The target is the mRNA nuclease HepT from Shewanella oneidensis.

Target sequence: MNDIIINKIATIKRCIKRIQQVYGDGSQFKQDFTLQDSVILNLQRCCEACIDIANHINRQQQLGIPQSSRDSFTLLAQNNLITQPLSDNLKKMVGLRNIAVHDYQELNLDIVVHVVQHHLEDFEQFIDVIKAE

Starting binder: LLSFIPKTKDEFVDAVAEVLADIAENTDAEVDRAIFSAADAAGVPKGSPLYIAAFEIYLLMASEGDPEERARKLAEFRRETKERLR

Structure prediction before any mutation:
């Protein structure tokens, strides 16, 4: 497995662990801007590392040149390297990164909570698929 | 953003699709507020499956730069979500 991909996988795992540690049981998350900032930053870093891995694979296997960060996952799914549902869920994480959530009411924080509770496994699933290649 | 006040879950799905059709014309704060107001008016509780589905499609639309693909995914969202309400 390529050293670049190994380093990005390590980054994703470290960021997931940090999110889980900072989020804890979630009871303080909506009241503490420092916790919110840390979770959002690490989610962003997970997304970026996944994009970097996807771009590397697309280039290495000559699958195409993505027009945007989300296109990287589309190319992988079109070539059956990841599933369409996984591709869609990773694209939603790109969407979350694109939205500034600090200044919004509880609405945006509810989506961040949902992502932490239910979508961190998407990053783990991506790692597992990439390791099997 | 909205041309109507949704009173049912079916109308809520239409309201979400209307708000997101113009996502490029509005700020994130305006979009979030419109979806929240529509959910409140239609009796869609925070954290319910329908409320979450609205923000899942919002996140997807926020990543999609191609207007034609946005329209296609919104039509799919509308159709599939209304079918699940039956």
């Amino acid at each position: 497995m390529n050293d670049i991909i190994i380093n990005k996988i390590a980054t994703i795992k470290r960021c997931i662990k940090r999110i889980q540690q900072v989020y804890g049981d979630g009871s303080q998350f909506k009241q503490d801007f420092t916790l919110q900032d840390s979770v959002i930053l690490n989610l962003q870093r997970c997304c970026e590392a996944c994009i970097d891995i996807a771009n590397h694979i697309n280039r290495q296997q000559q699958l195409g040149i993505p027009q945007s960060s989300r296109d990287s996952f589309t190319l992988l799914a079109q070539n059956n390297l990841i599933t369409q549902p996984l591709s869609d869920n990773l694209k939603k994480m790109v969407g979350l990164r694109n939205i500034a959530v600090h200044d919004y009411q509880e609405l945006n924080l509810d989506i961040v909570v949902h992502v932490v509770q239910h979508h961190l496994e998407d990053f783990e699933q991506f790692i597992d698929v990439i390791k099997a290649e | 953003l909205l041309s109507f006040i949704p009173k049912t879950k079916d109308e809520f799905v239409d309201a979400v699709a209307e708000v997101l059709a113009d996502i490029a014309e509005n700020t994130d704060a305006e979009v979030d507020r419109a979806i929240f107001s529509a959910a409140d008016a239609a009796g869609v509780p925070k954290g319910s499956p329908l409320y979450i589905a609205a923000f899942e499609i919002y996140l997807l639309m926020a990543s999609e730069g191609d207007p034609e693909e946005r329209a296609r995914k919104l039509a799919e969202f509308r159709r599939e979500t209304k079918e699940r309400l039956r």

Every structure here, and every gain, loss or tie, is computed rather than measured.

In terms of predicted binding, the first trial, p.Ala62Gln + p.Glu64Tyr, is a step backward from the starting design. Ala62, on the binder's third helix, lies against target Gly95 and Ile99 and makes a backbone hydrogen bond to Asn98, while Glu64, in the following loop, pairs with target Arg70. The variant cannot be placed reliably. Crowding at 62 and loss of the charge at 64 are both plausible causes.

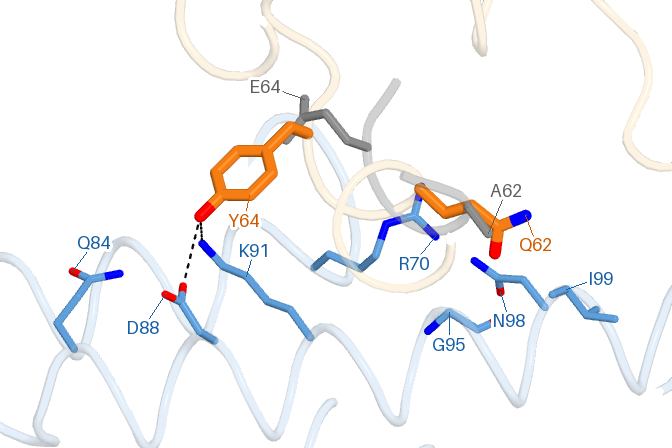
The p.Ala62Gln + p.Glu64Tyr sites, with old side chains gray, new ones orange, and target residues including Arg70, Gly95 and Ile99 blue. Each close-up shows one of several predicted models, with close polar atoms joined by dashes; the discussion ignores those that don't recur across predictions.

After p.Ile52Pro + p.Ala62Ser, the computed affinity is far lower, and no dependable complex emerges. In the incumbent, Ile52 rests on target His114. Proline lacks the amide hydrogen a helix relies on and may distort helix 3, although the serine could share the blame.

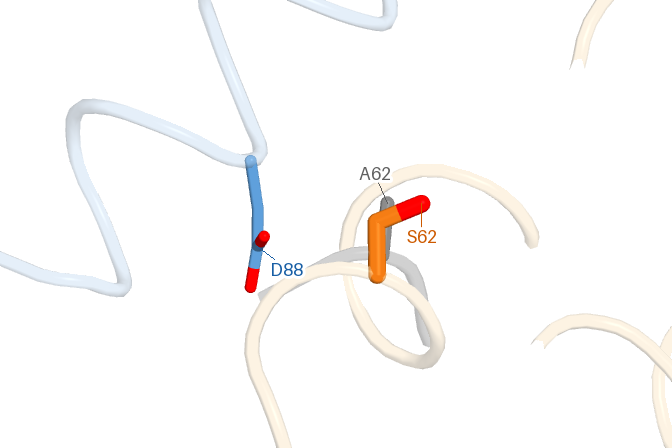
The p.Ala62Ser site with target Asp88, the old binder superposed on the new pose.

The p.Ile52Asn + p.Phe55Leu substitutions greatly enhance predicted affinity, and this variant becomes the incumbent. Asn52 stays against target His114. A helical turn along, where Phe55 met only target Ile111, Leu55 reaches Leu107, Asp110, Ile111 and His114. Binder Lys46 also gains a salt bridge, and Tyr51 a hydrogen bond, to target Asp110. The smaller leucine may let the helix seat better, but this trial cannot divide the credit between the mutations.

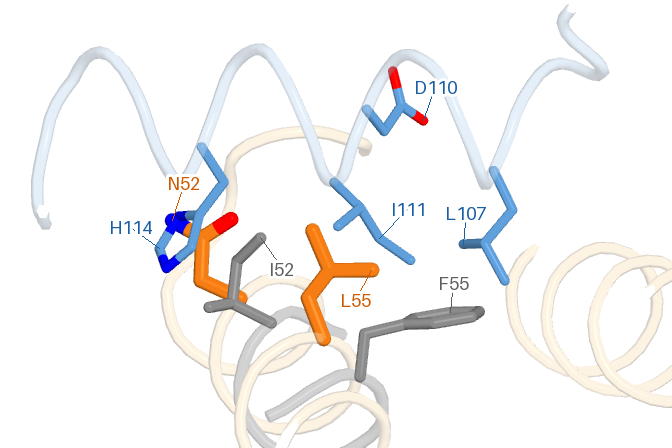
The p.Ile52Asn + p.Phe55Leu sites with target Leu107, Asp110, Ile111 and His114.

The modelled interaction made by the p.Ser63Gln variant loses strength against the incumbent. Ser63, at the end of helix 3, hydrogen-bonds to target Arg70 and nestles against Lys91 and Val94. Glutamine keeps those neighbors and adds target Gly95, but its hydrogen bond to Arg70 goes through backbone, and binder Glu69 loses its salt bridge to that arginine. The short hydroxyl side chain seems to suit this polar network better.

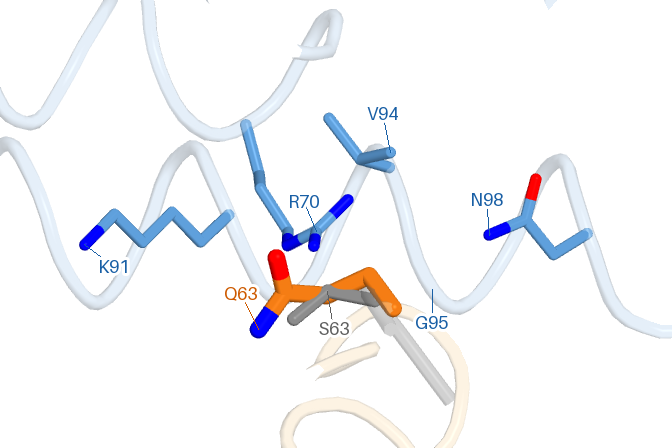
The p.Ser63Gln site with target Arg70, Lys91, Val94 and Gly95.

With p.Glu56Asp in place, predicted binding rises slightly, and the mutation is carried forward. From the middle of helix 3, either acid hydrogen-bonds to target His114 and His119. Aspartate gives up the salt bridge to target Lys92, though it lies against that residue, and binder Tyr51 loses its bond to target Asp110. In exchange, binder Asn52 gains a hydrogen bond to His114. Perhaps the shorter acid allows a neater arrangement around that histidine.

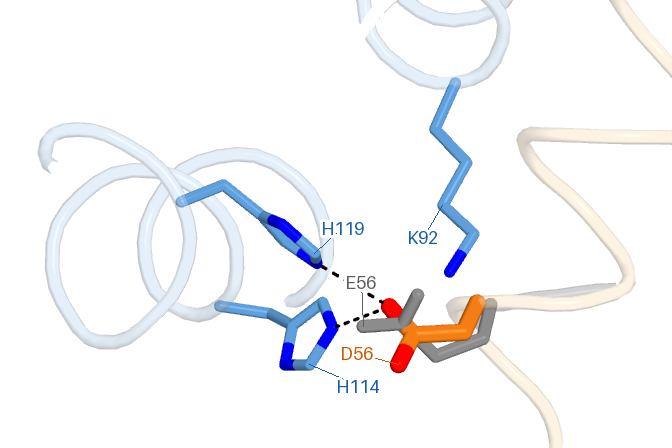
The p.Glu56Asp site with target Lys92, His114 and His119.

In terms of computed binding, p.Leu59Gly is a long step backward from the incumbent. Leu59 extends from helix 3 to sit among target Lys92, Leu96 and Ile111, and without it the binder finds no convincing placement. Glycine removes the whole hydrophobic side chain and is a poor helix former, and either effect could matter.

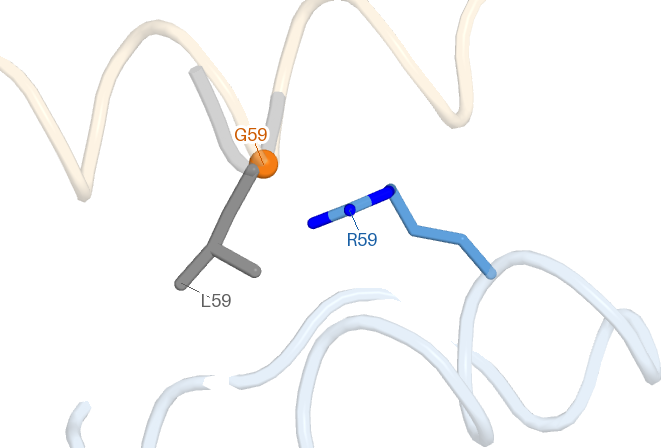
The p.Leu59Gly site with the target's Arg59, the old binder overlaid on the new pose.

After p.Ala62His, the expected affinity is lower. Histidine preserves alanine's contacts with target Gly95, Asn98 and Ile99, so the site itself explains little. Farther off, binder Asp28 leaves target Ile99 and His102 and approaches the acidic Asp103 and Glu106. Binder Glu69 loses its salt bridge to target Lys91, although Asp56 gains one to target Lys92. The bulky ring may be nudging the binder into a less favorable position.

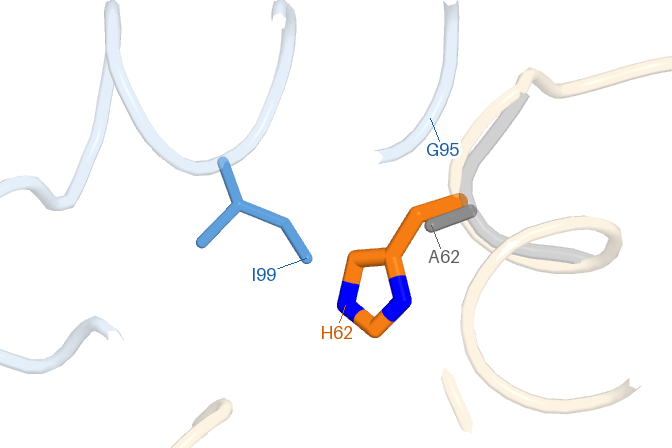
The p.Ala62His site with target Gly95 and Ile99.

The interaction made by the p.Asn52Ile + p.Asp56Glu variant, which restores both starting residues, is predicted to lose strength against the incumbent. Glu56 recovers its salt bridge to target Lys92, but Ile52 only grazes target His114 and cannot replace asparagine's hydrogen bond. Since glutamate alone is only slightly behind aspartate, this clearer loss suggests that Asn52 contributes in its own right.

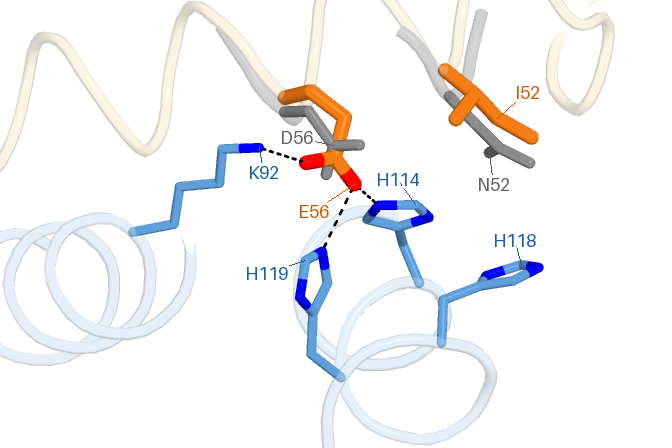
The p.Asn52Ile + p.Asp56Glu sites with target Lys92, His114, His118 and His119.

With p.Tyr51Arg + p.Leu55Gln in place, modelled binding falls sharply, and the complex is too uncertain to read. In the incumbent, Tyr51 just brushes target Asp110, whereas Leu55 presses on target Ile111 and His114. A polar amide facing the isoleucine is the likelier cause, but neither mutation is tested alone.

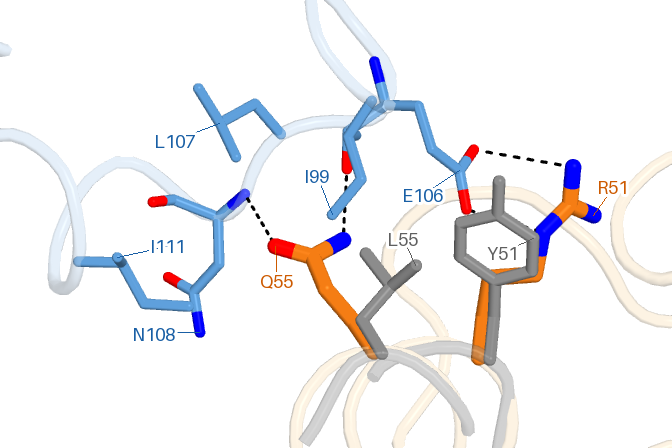
The p.Tyr51Arg + p.Leu55Gln sites with target Ile99, Leu107, Asn108 and Ile111, the old binder superposed on the new pose.

For predicted binding, p.Leu59Glu is a large step backward, again without a trustworthy placement. Glutamate is much more comfortable in a helix than glycine, yet it too fares badly. The simplest reading of both trials is that the patch formed by target Leu96, Ile111 and Lys92 needs a hydrophobic partner, and that the lysine's charge is not enough to accommodate an acid.

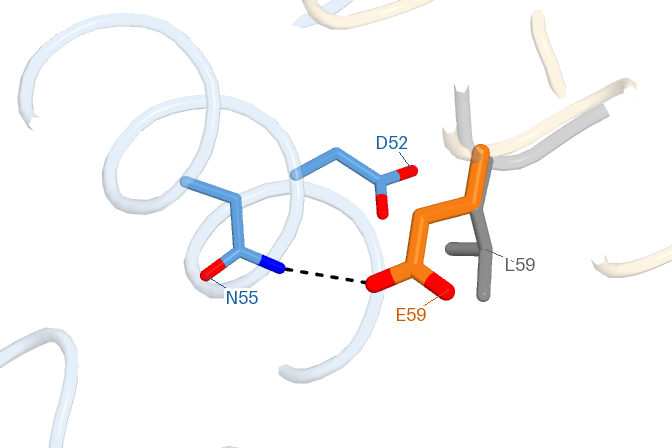
The p.Leu59Glu site with the target's Asp52 and Asn55, the old binder overlaid on the new pose.

After p.Asp28Phe, the computed affinity is higher, and the variant takes over as incumbent. Asp28, on helix 2, touched target Ile99 and hydrogen-bonded to His102. Phenylalanine gives up that bond but spreads across target Asn98, Ile99, His102 and Asp103, with a backbone hydrogen bond to Asp103. Binder Tyr51 also regains its bond to target Asp110. The ring probably helps by covering more surface while removing a negative charge from an acidic neighborhood.

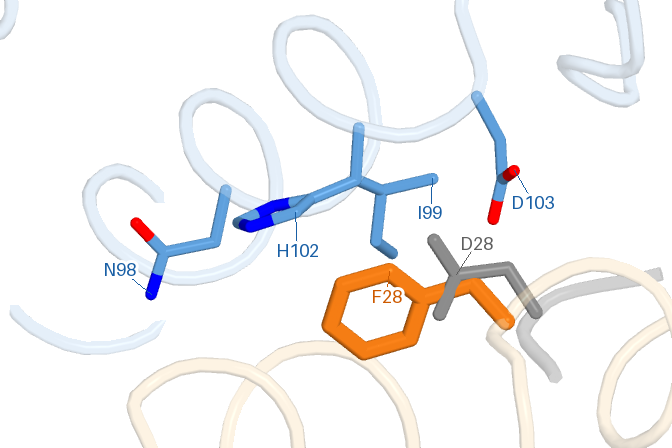
The p.Asp28Phe site with target Asn98, Ile99, His102 and Asp103.

The p.Phe36Asp substitution is roughly neutral for predicted affinity and is not kept. Phe36, farther along helix 2, leans on target Asn108. Aspartate hydrogen-bonds to that residue instead, but sits near the like charge of target Asp110, which loses its bond to binder Tyr51. The gain and the costs may simply cancel.

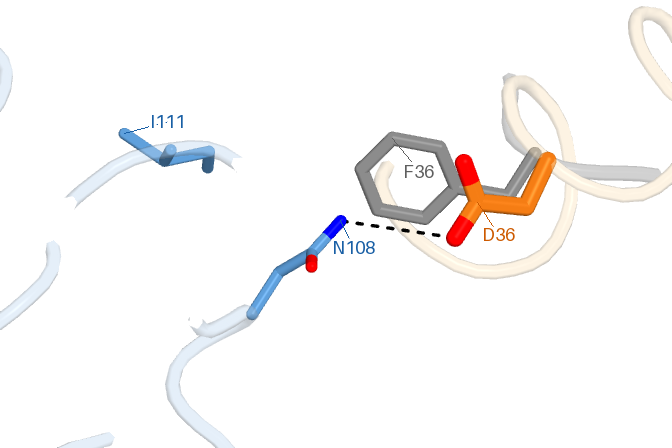
The p.Phe36Asp site with target Asn108 and Ile111.

The modelled interaction made by the p.Ala29Asp variant keeps about the strength of the incumbent, which stays. Ala29 makes a backbone hydrogen bond to target Asp103 and touches Glu106. Aspartate loses both contacts, and it and binder Asp32 lie near the negative charge of Asp103. That looks unfavorable, but new packing of binder Phe36 on target Ile111, and of binder Leu60 on target Asp88, may compensate.

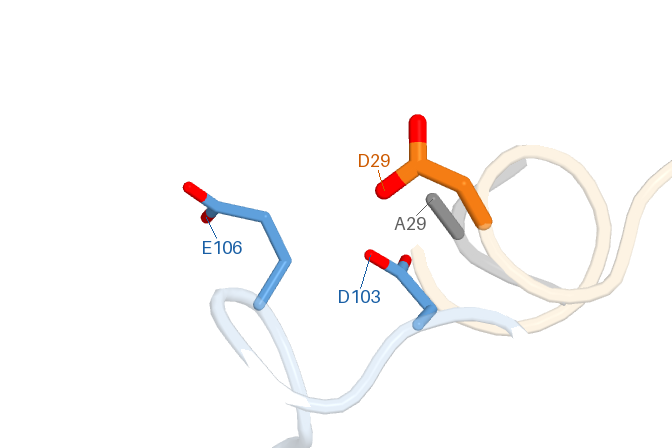
The p.Ala29Asp site with target Asp103 and Glu106.

With p.Asp32Ser in place, expected binding stays about level, and the incumbent is unchanged. Asp32, also on helix 2, rests against target Asn108. Serine merely skims target Glu106, while binder Phe36 picks up target Ile111. The aspartate's contact appears to be worth little.

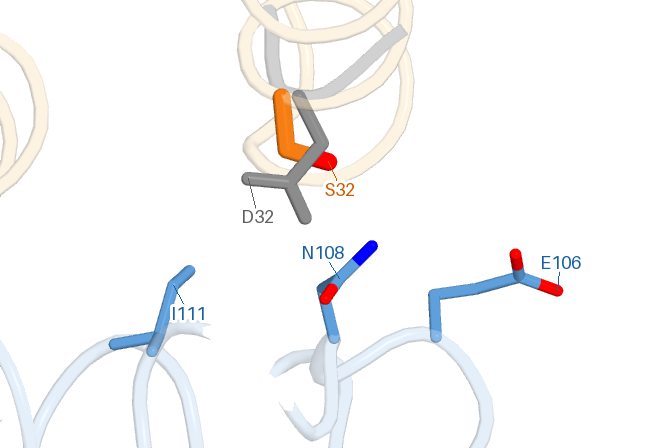
The p.Asp32Ser site with target Glu106, Asn108 and Ile111.

In terms of predicted binding, p.Asp32Ser + p.Lys46Arg is neither a clear gain nor a clear loss, and the pair is not retained. Ser32 again makes only glancing contact, now with target Ile111. In the binder loop, Arg46 keeps lysine's salt bridge to target Asp110. Given that the serine is neutral alone, either positive side chain seems to serve at 46.

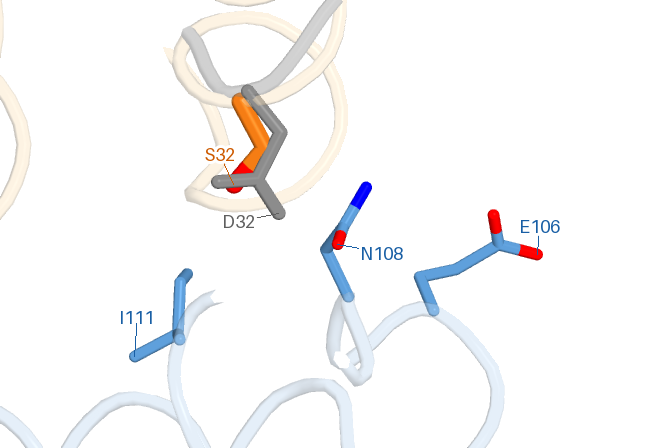
The p.Asp32Ser site in the double mutant, with target Glu106, Asn108 and Ile111.

After p.Lys46Arg + p.Lys73Arg, the computed affinity is about the same, so the incumbent keeps its lysines. Arg46 still pairs with target Asp110, and Arg73, on helix 4, preserves the salt bridge to target Asp88. Arg73 also approaches the positive charge of target Lys91, which loses its pairing with binder Glu69, at no evident overall cost.

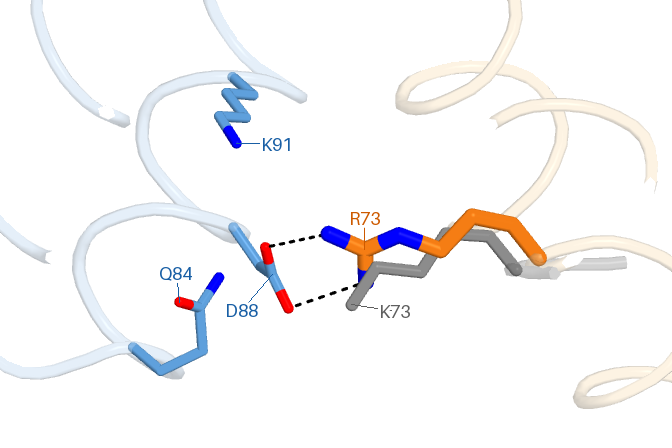
The p.Lys73Arg site with target Gln84, Asp88 and Lys91.

The best design overall carries p.Asp28Phe + p.Ile52Asn + p.Phe55Leu + p.Glu56Asp. It is predicted to bind far better than the start, and its interface is modelled with confidence.

Final binder: LLSFIPKTKDEFVDAVAEVLADIAENTFAEVDRAIFSAADAAGVPKGSPLYNAALDIYLLMASEGDPEERARKLAEFRRETKERLR

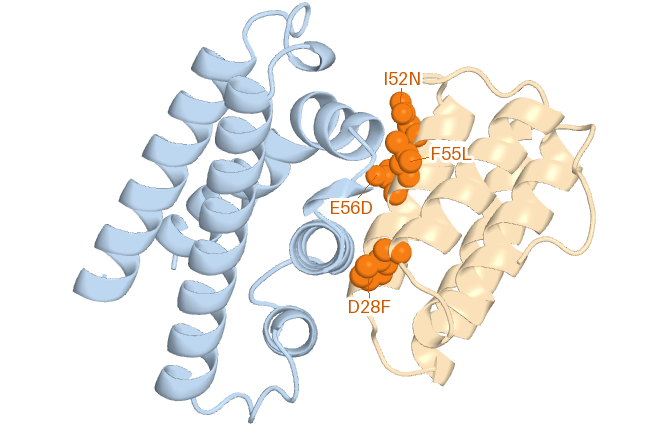
The whole final complex, with the target pale blue, the binder pale orange, and side chains that differ from the start as orange spheres.

The predictions favor a binder whose third helix lays a hydrophobic center, Leu55 and Leu59, over the surface around target Leu96 and Ile111. Beside it they favor short polar side chains: Asn52 and, by a small margin, Asp56 at the target's His114 and His119 patch, and Ser63 at target Arg70. Position 62, facing target Gly95, does best as alanine among the residues tried. Helix 2 benefits from an aromatic ring at 28, across target Ile99 and His102, while positions 29, 32 and 36 tolerate the mutations tested. Lysine or arginine serves at 46 and 73, opposite target Asp110 and Asp88.

The models argue most clearly against glycine or an acid at 59, and also against histidine at 62 and glutamine at 63. Proline at 52 and a polar residue at 55 look worth avoiding too, though the evidence for each comes only from a double mutant.